# Nanobody design against a Pandoraea DUF1488 protein

The site on this DUF1488 domain-containing protein from Pandoraea poses a mixed chemical problem. Acidic side chains lie along a loop and a helix, close to nonpolar residues and a few arginines. Covering a charge means stripping away its water, so a binder has to weigh that cost against what it gains from pairing and packing.

Target sequence: MQIEFPDHRPVFNYEDLTIEFAVVVNGRPIDCAVSAEALEDHFGAHSARADDLLHAFEHGRTDIEALTKQYLSMGLSGPVLLRSGHFRWVREAKRQEARR

Starting nanobody sequence: EVQLVESGGGLVQAGGSLRLFCAASGFTFSNYEMAWLRQAPGKRREWVAMITIRGRTYYADSVKDRFTISRDNAKNTVSLQMNSLKPEDTAIYFCAARRESPDGPGRRDRHWGQGTQVTVSS

In silico complex, binder last:
């Protein structure tokens, strides 16, 4: 499975209150987004305004893309919406690994 | 069968108030983010207010401090209190639901109501 993250500009979705970003799996684009709540909780967004969310996305882009890759590699085949809880689970797993 | 039924729309003078209601059935309401969106003539449908399953609220800048979204998980309803209405608020208002998935980031289908007309006269 090849998963690529094209360096395209992320897009604010005014219907969903999400930031959409580019992902390609085996040459096919997959719809991927991250919620405003996740960006506020984990990546420093100051508000749900588009420019604050876009800034927070770029700050956290590496982590957001890494989590997306993890879920797609586990067989998730559909559109992806990352929410705040998905980042908490990853952060807790990293803490427990560091303690061993 | 999933149903979202909006009510409370109508004609109101500028400066007035309306309260919209959305009755939900056919799904476990407490697991869904709920939103109000609106579509003015010739414009895109856009979010207005959103409330998460944890009760966190979001408002578009154009309605902030005038509109209040709330949910009642016991009655399976979401409401939008609209104060200090302006002619620019004239639109069809839609209730929407989106499922949060705690087990993985799968995007679920968003469900829509049929909409209720709000008309604000100058």
């Amino acid at each position: 499975m090849q998963i690529e993250f094209p360096d395209h500009r992320p897009v604010f979705n005014y219907e969903d209150l999400t930031i959409e970003f580019a992902v390609v799996v085996n040459g096919r684009p997959i719809d991927c987004a991250v919620s405003a709540e996740a960006l506020e909780d984990h990546f420093g967004a100051h508000s749900a305004r588009a420019d604050d969310l876009l800034h927070a996305f770029e700050h956290g882009r590496t982590d957001i893309e890494a989590l997306t890759k993890q879920y797609l590699s586990m067989g998730l085949s559909g559109p992806v919406l990352l929410r705040s809880g998905h980042f908490r689970w990853v952060r807790e797993a990293k803490r427990q690994e560091a303690r061993r | 069968e999933v149903q979202l039924v909006e009510s409370g729309g109508g004609l109101v003078q500028a400066g007035g108030s309306l309260r919209l209601f959305c009755a939900a059935s056919g799904f476990t309401f407490s697991n869904y983010e709920m939103a109000w969106l609106r579509q003015a003539p010739g414009k895109r449908r856009e979010w207005v207010a959103m409330i998460t399953i944890r009760g966190r609220t979001y408002y578009a800048d154009s309605v902030k401090d005038r509109f209040t979204i709330s949910r009642d998980n016991a009655k399976n309803t979401v409401s939008l209190q609209m104060n200090s209405l302006k002619p620019e608020d004239t639109a069809i208002y839609f209730c929407a639901a989106r499922r949060e998935s705690p087990d993985g980031p799968g995007r679920r289908d968003r469900h829509w109501g049929q909409g209720t007309q709000v008309t604000v006269s100058s």

All structures, and all judgments of whether a change strengthens, weakens or preserves binding, are computed rather than measured. Numbering is sequential along each chain and follows no antibody scheme. Each trial modifies the current lead, initially the starting nanobody, and is compared with it.

## CDR2, the acidic helix and the neighboring loops

Trial 1, Thr52Ile/Tyr58Phe/Arg98Tyr/Gly106Ser, is predicted to be very harmful. In the current lead, Tyr58 rests against target Leu17, Glu37, Glu40 and Ala48 and hydrogen-bonds to Glu40, while binder Arg98 forms a salt bridge with target Asp16. Phenylalanine lacks the hydroxyl and tyrosine lacks the charge, so both polar interactions are probably at risk. The variant cannot be placed reliably on the target, and no single change can be blamed.

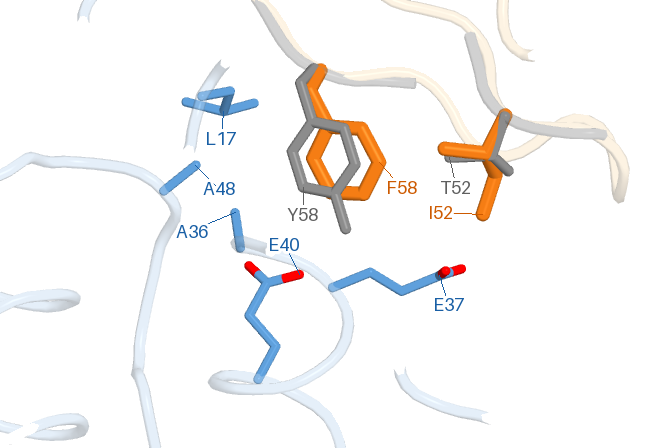
Tyr58Phe and Thr52Ile laid onto the earlier pose, with old side chains gray, new ones orange and target residues, including Leu17, Glu37 and Glu40, blue. Dashes in these pictures mark polar contacts in a single prediction; the text follows the consensus of the predictions, so the two can differ.

Trial 2, Glu100Asp/Gly104Ala/Pro105Ser/Arg107Leu, is level with the current lead by the score and is not kept. Ser105 gives up the proline's packing against a largely nonpolar target patch of Tyr71, Leu76, Val80, Leu82 and His86, and position 107 loses its hold on target Pro79. In exchange, Ala104 meets Pro79 and Asp100 forms a salt bridge with target Arg83, which may offset the losses.

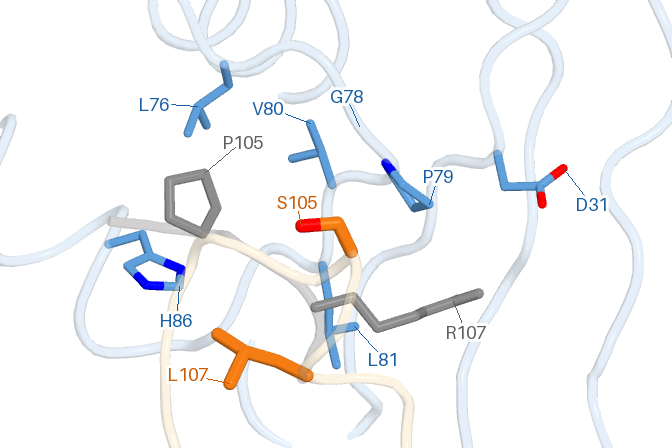
Arg107Leu and Pro105Ser near target Leu76, Pro79, Val80 and Leu81.

Trial 3, Met50Leu/Arg54Tyr/Tyr58Asn/Gly106Met, is predicted to destabilize the complex. It replaces the methionine lying against target Leu17, the arginine paired with target Glu37 and the Tyr58 ring all at once. No dependable binding geometry emerges, so the new contacts are unknown.

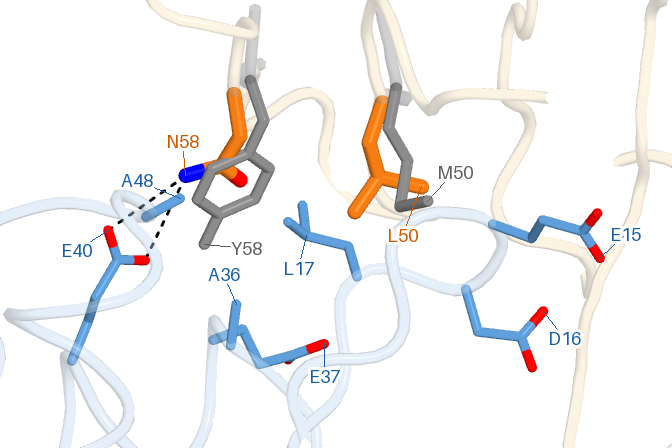
Tyr58Asn and Met50Leu beside target Asp16, Leu17, Glu37 and Glu40.

In trial 4, the CDR1 change Glu33Asp is predicted to be harmless. The binder's glutamate sits near the like charge of target Glu37, whereas the shorter aspartate pairs with target Arg83. Binder Arg110 meanwhile loses its hydrogen bond to the backbone of target Glu15, perhaps cancelling the benefit. Glu33 stays.

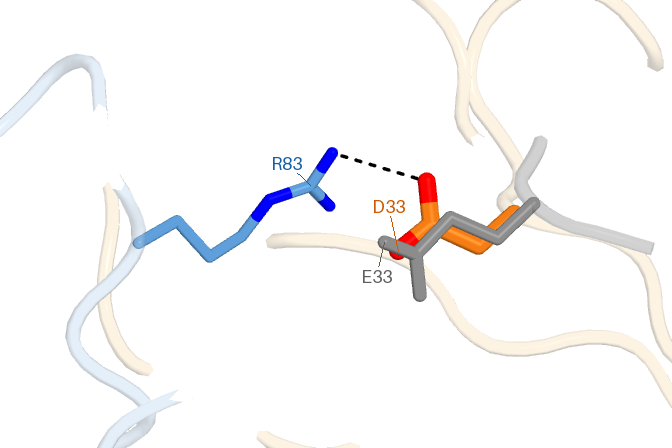
Glu33Asp beside target Arg83.

Tyr58Thr, in trial 5, is inferior by the score. Threonine has a hydroxyl but is probably too short to cover target Leu17 and Ala48 while reaching Glu40, as tyrosine does. This change alone leaves the nanobody's placement uncertain.

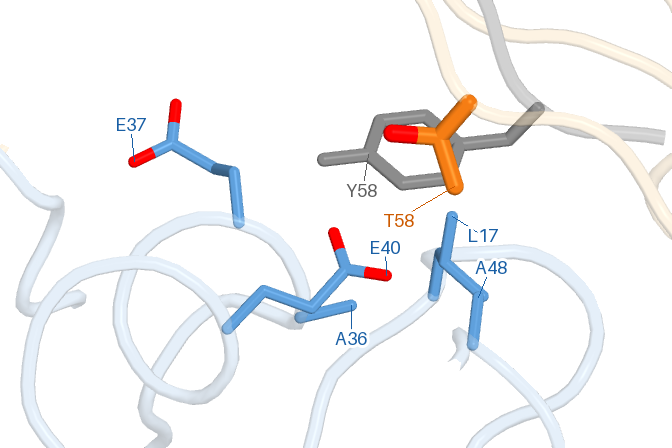
Tyr58Thr with target Leu17, Glu37, Glu40 and Ala48.

Trial 6 makes the single change Tyr58Asn, which is predicted to be harmful. Again the complex has no reliable geometry. Asparagine and threonine can both donate hydrogen bonds, so the two results suggest that a polar group is not enough without the ring's reach and packing surface.

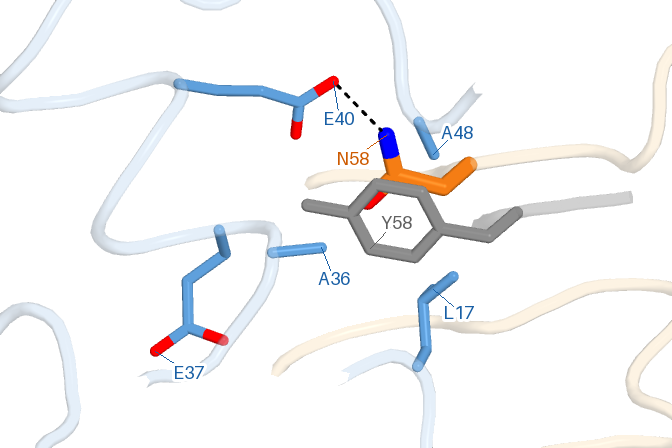
Tyr58Asn with target Leu17, Glu37, Glu40 and Ala48.

## CDR3 and the nonpolar patch

Trial 7, Ser101Met, is predicted to be neutral and is not carried forward. Serine only grazes target Arg83, and methionine only grazes target His86. The larger side chain apparently finds little surface to bury.

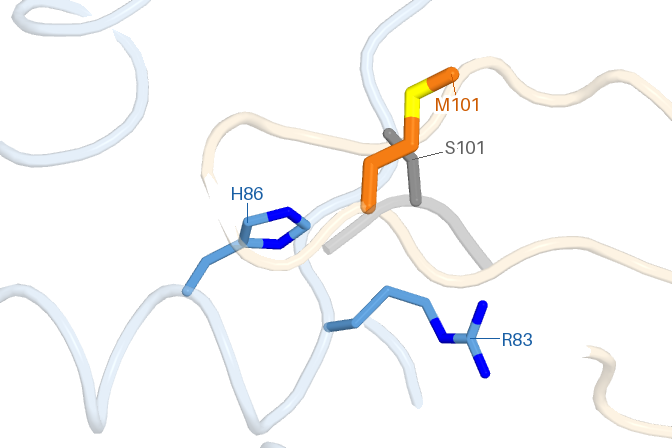
Ser101Met near target Arg83 and His86.

Trial 8, Gly104Pro, is predicted to stabilize the complex and becomes the current lead. Glycine makes only glancing contact with target Tyr71 and His86, while proline packs against target Leu76. Elsewhere in the loop, Pro102 gains a backbone hydrogen bond to target His86, and Arg108 pairs with target Asp16 and lies against Leu81. Proline restricts the backbone far more than glycine does, so it may help by shaping CDR3 as well as by adding nonpolar surface.

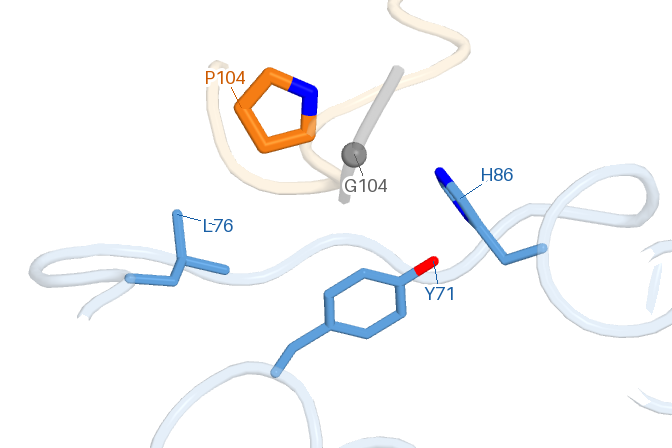
Gly104Pro among target Tyr71, Leu76 and His86.

Trial 9, Asp103Gly/Pro105Gly/Gly106Ser/Arg107Leu, is inferior by the score. Leu107 settles against target Asp31, Ala33, Pro79, Val80 and Leu81, where arginine hardly made contact, and binder Arg108 switches from target Asp16 to Asp31. Gly103 and Gly105 make backbone hydrogen bonds to target His86 and Leu81 respectively, but the packing of Pro105 on the nonpolar patch is gone. That loss and the flexibility of the new glycines may outweigh the gains.

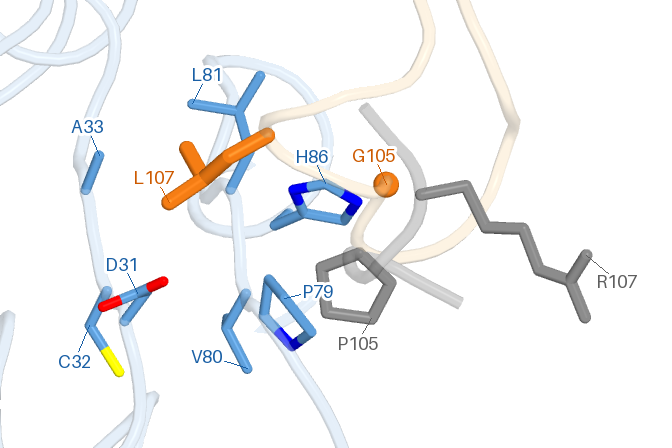
Pro105Gly and Arg107Leu with target Asp31, Ala33, Pro79, Val80 and Leu81.

Trial 10, Asp103Phe/Pro105Thr/Arg107Leu/Arg108Lys, is far superior by the score, and all four changes enter the current lead. Thr105 makes little contact, but Pro104 now takes over the nonpolar patch, adding packing with target Val80 and Leu82 and a backbone hydrogen bond with Leu81. Leu107 covers the same surface as in trial 9. Lys108 pairs with target Asp31 in place of Asp16, and the Phe103 backbone bonds to target His86.

Trial 9 has similar contacts at binder positions 103, 107 and 108, so the fuller seating of Pro104 is a plausible reason for the difference. None of the four changes is isolated, however.

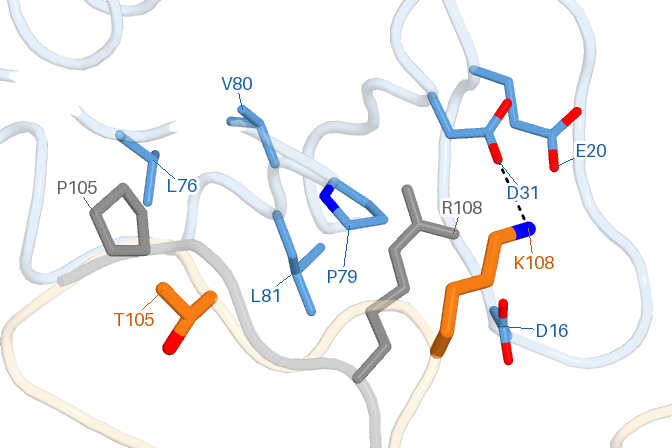
Pro105Thr and Arg108Lys with target Asp16, Asp31, Leu76, Pro79 and Leu81.

## CDR3 from target His86 to the acidic loop, with CDR2 alongside

Trial 11, Glu100Tyr/Phe103Ser/Pro104Phe/Lys108Asn, is predicted to destabilize the complex greatly. Tyr100 still lies against target Arg83 but cannot form a salt bridge, and Asn108 loses the pairing with target Asp31. Phe104 leaves the nonpolar patch, and the backbone bonds from binder residues 101 to 103 to target His86 disappear. Charge pairing and loop fit suffer together, so their shares cannot be separated.

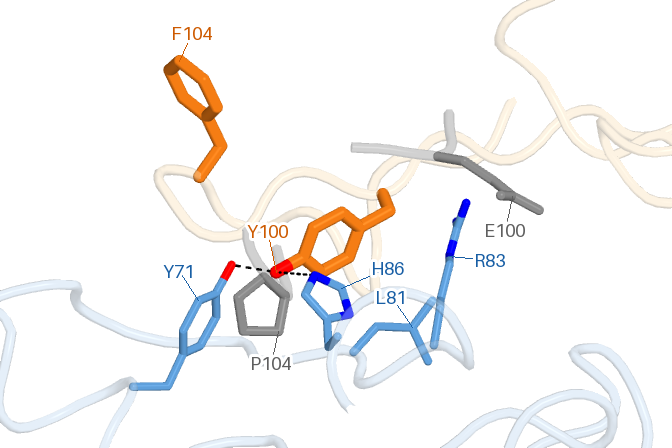
Pro104Phe and Glu100Tyr near target Tyr71, Leu81, Arg83 and His86, with the old binder laid onto the new pose.

In trial 12, Arg110Pro is predicted to be very harmful. Arginine bonds to the backbone of target Glu15 and pairs with Asp16, whereas proline makes no lasting contact. Binder Phe103 and Leu107 also lose their contacts with target His86 and Asp31 respectively. Despite new backbone bonds elsewhere, proline here probably both removes an anchor and distorts CDR3.

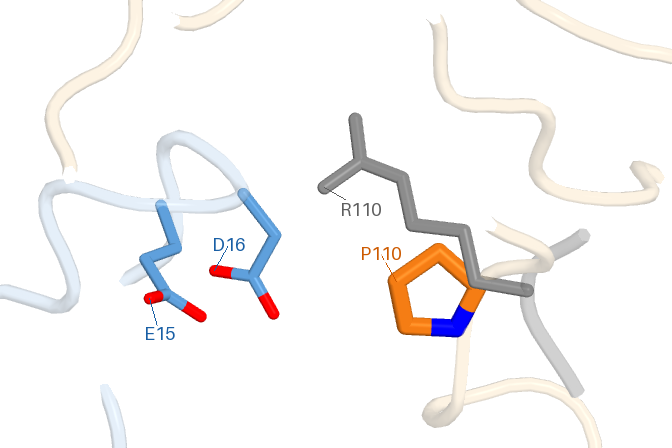
Arg110Pro beside target Glu15 and Asp16.

Trial 13, Tyr58Val/Arg98Thr/Pro102Thr/Arg110Lys, is far inferior by the score. It removes the Tyr58 ring and replaces both arginines that pair with target Asp16, although lysine retains a charge. The modelled placement is too uncertain to interpret. Trials 5 and 6 make position 58 a likely contributor.

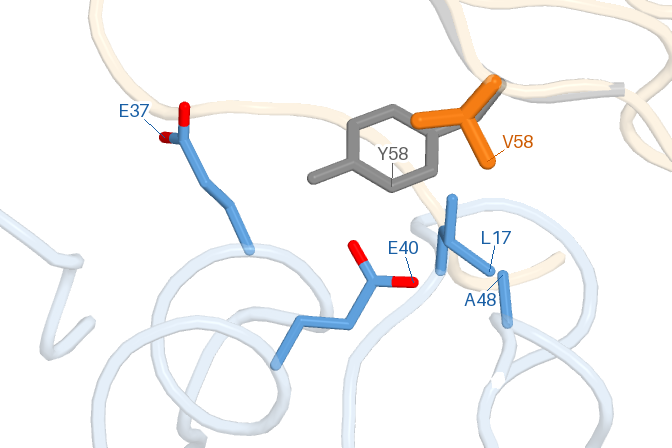
Tyr58Val laid onto the earlier pose, with target Leu17, Glu37, Glu40 and Ala48.

Trial 14, Pro104His, is predicted to destabilize the complex severely. Proline contacts target Tyr71, Leu76, Val80, Leu82 and His86 and bonds to the Leu81 backbone, while histidine merely brushes Pro79. Binder Ser101 and Phe103 also lose their bonds to target His86. Together with the similar displacement of Phe104, this suggests that the patch suits a compact, rigid residue better than an aromatic one.

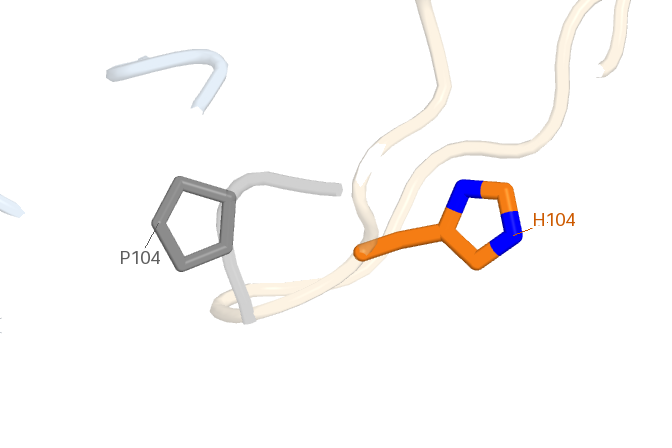
Pro104His, with the old binder laid onto the new pose.

Trial 15, Arg56Glu/Pro104Asn/Thr105Met/Leu107Gln, is predicted to be strongly harmful. Arg56 pairs with target Glu37, Glu40 and Asp41, which would be expected to repel a glutamate. Polar amides also replace the nonpolar side chains at binder positions 104 and 107. Any of these could matter, but there is no trustworthy geometry to examine.

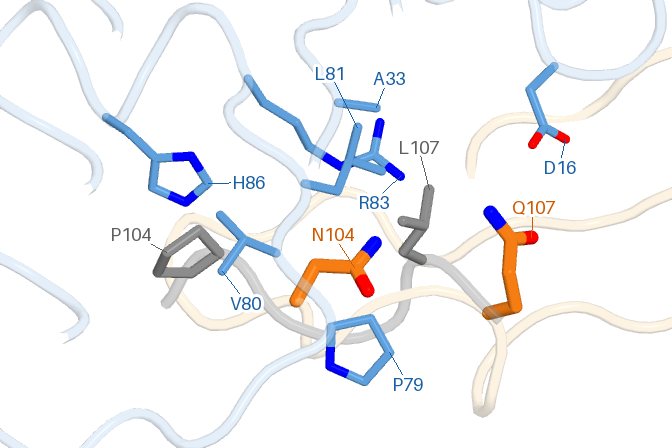
Pro104Asn and Leu107Gln laid onto the earlier pose, near target Ala33, Pro79, Val80, Leu81 and His86.

Trial 16, Arg54Gly/Pro104Val/Gly106Pro/Lys108Tyr, is markedly inferior by the score. Valine keeps part of the proline's packing but no longer reaches target Leu82, and Tyr108 retains contact with target Pro79 without the salt bridge to Asp31. Gly54 and Pro106 make little or no contact. Binder Leu107 also comes away from target Ala33 and Leu81, and binder Arg98 loses its salt bridge, suggesting a poorer fit across CDR3.

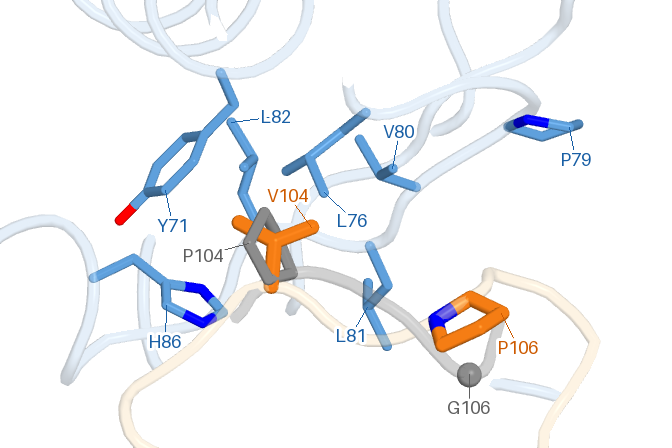
Pro104Val and Gly106Pro with target Tyr71, Leu76, Pro79, Val80 and Leu82.

## Around target Glu37, Glu40 and Asp41

In trial 17, Thr52Leu is predicted to be helpful and joins the current lead. Threonine scarcely reaches target Glu37, whereas the longer leucine packs against it, plausibly using the glutamate's nonpolar stem. Binder Met50 and Arg110 gain packing with target Asp16, although Arg110 loses its salt bridge there. Even an acidic surface can apparently reward added hydrophobic contact.

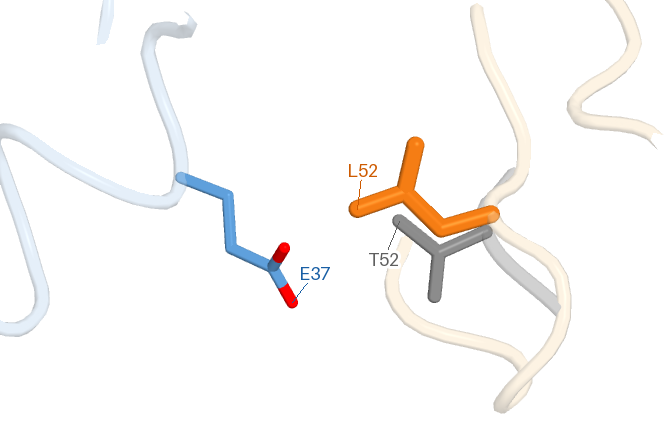
Thr52Leu beside target Glu37.

Trial 18, Arg56Asp/Tyr58Met/Ser101Thr/Leu107Ile, is predicted to destabilize the complex greatly. Asp56 loses the salt bridges to target Glu40 and Asp41. Met58 still touches target Leu17 and Glu37 but lacks the hydrogen bond to Glu40. In CDR3, Thr101 loses the backbone bond to target His86, and Ile107 keeps only target Pro79 and Leu81 from the leucine's broad footprint. The penalty may be shared among these losses.

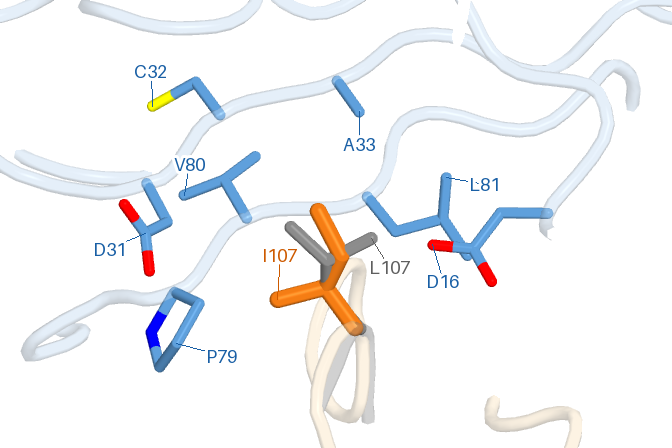
Leu107Ile with target Asp31, Cys32, Ala33, Pro79, Val80 and Leu81.

Trial 19, Arg56Thr, is inferior by the score, so Arg56 stays. The short, neutral threonine only skims target Glu37 and cannot replace the salt bridges to Glu40 and Asp41. Binder Arg110 regains its pairing with target Asp16, which evidently does not compensate. This single change supports a preference for a long, positive side chain at position 56.

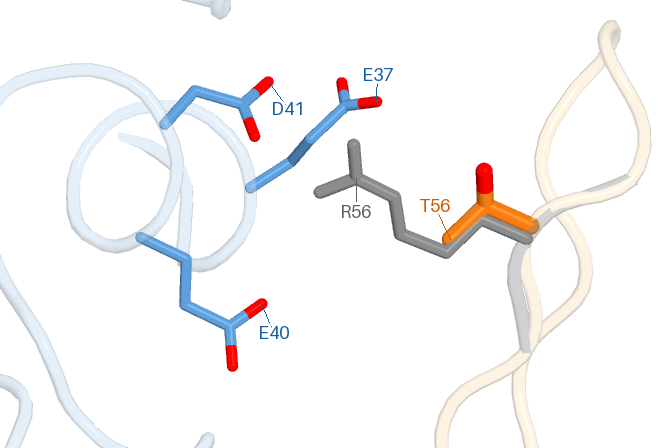
Arg56Thr with target Glu37, Glu40 and Asp41.

## The whole interface

The best design is the variant from trial 17, which carries Thr52Leu/Asp103Phe/Gly104Pro/Pro105Thr/Arg107Leu/Arg108Lys. It is far superior to the starting nanobody by the score, and its interface is predicted with confidence.

Final nanobody sequence: EVQLVESGGGLVQAGGSLRLFCAASGFTFSNYEMAWLRQAPGKRREWVAMILIRGRTYYADSVKDRFTISRDNAKNTVSLQMNSLKPEDTAIYFCAARRESPFPTGLKDRHWGQGTQVTVSS

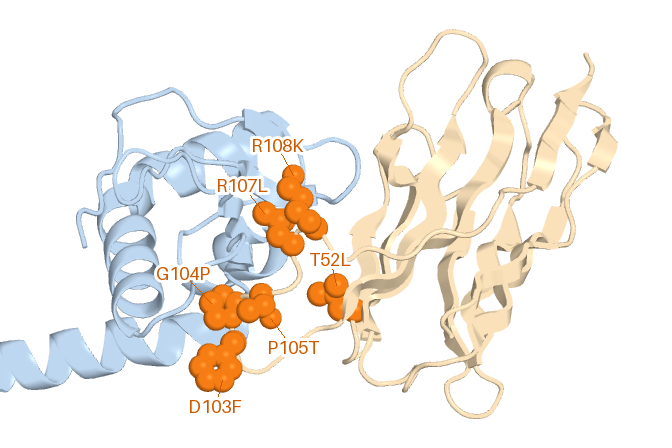
The whole final complex, with the target pale blue, the binder pale orange and side chains that differ from the start as orange spheres.

At the target's acidic helix, the predictions favor positive charge combined with packing. Binder Arg56 reaches target Glu40 and Asp41, Tyr58 supplies a broad ring and a hydrogen bond, and Leu52 lies against target Glu37. Single changes support all three choices.

At the nonpolar patch, they favor proline at binder position 104, with the CDR3 backbone hydrogen-bonded to target Leu81 and His86. Leucine at 107 covers the adjoining surface, and lysine at 108 pairs with target Asp31, although the evidence for these two comes only from combined changes.

At the acidic loop, they favor arginine at binder position 110, with Arg98 supplying the salt bridge to target Asp16. The framework also takes part, through positions that no trial varies: Arg45 pairs with target Glu15, Trp47 rests on target Tyr14 and Leu17, and Asp61 pairs with target Arg49.

The predictions argue against small side chains at binder position 58, short neutral or acidic ones at 56, bulky or polar ones at 104, and proline at 110. They favor a binder that answers the target's acids with long, basic side chains while keeping a compact CDR3 turn seated on the nonpolar patch.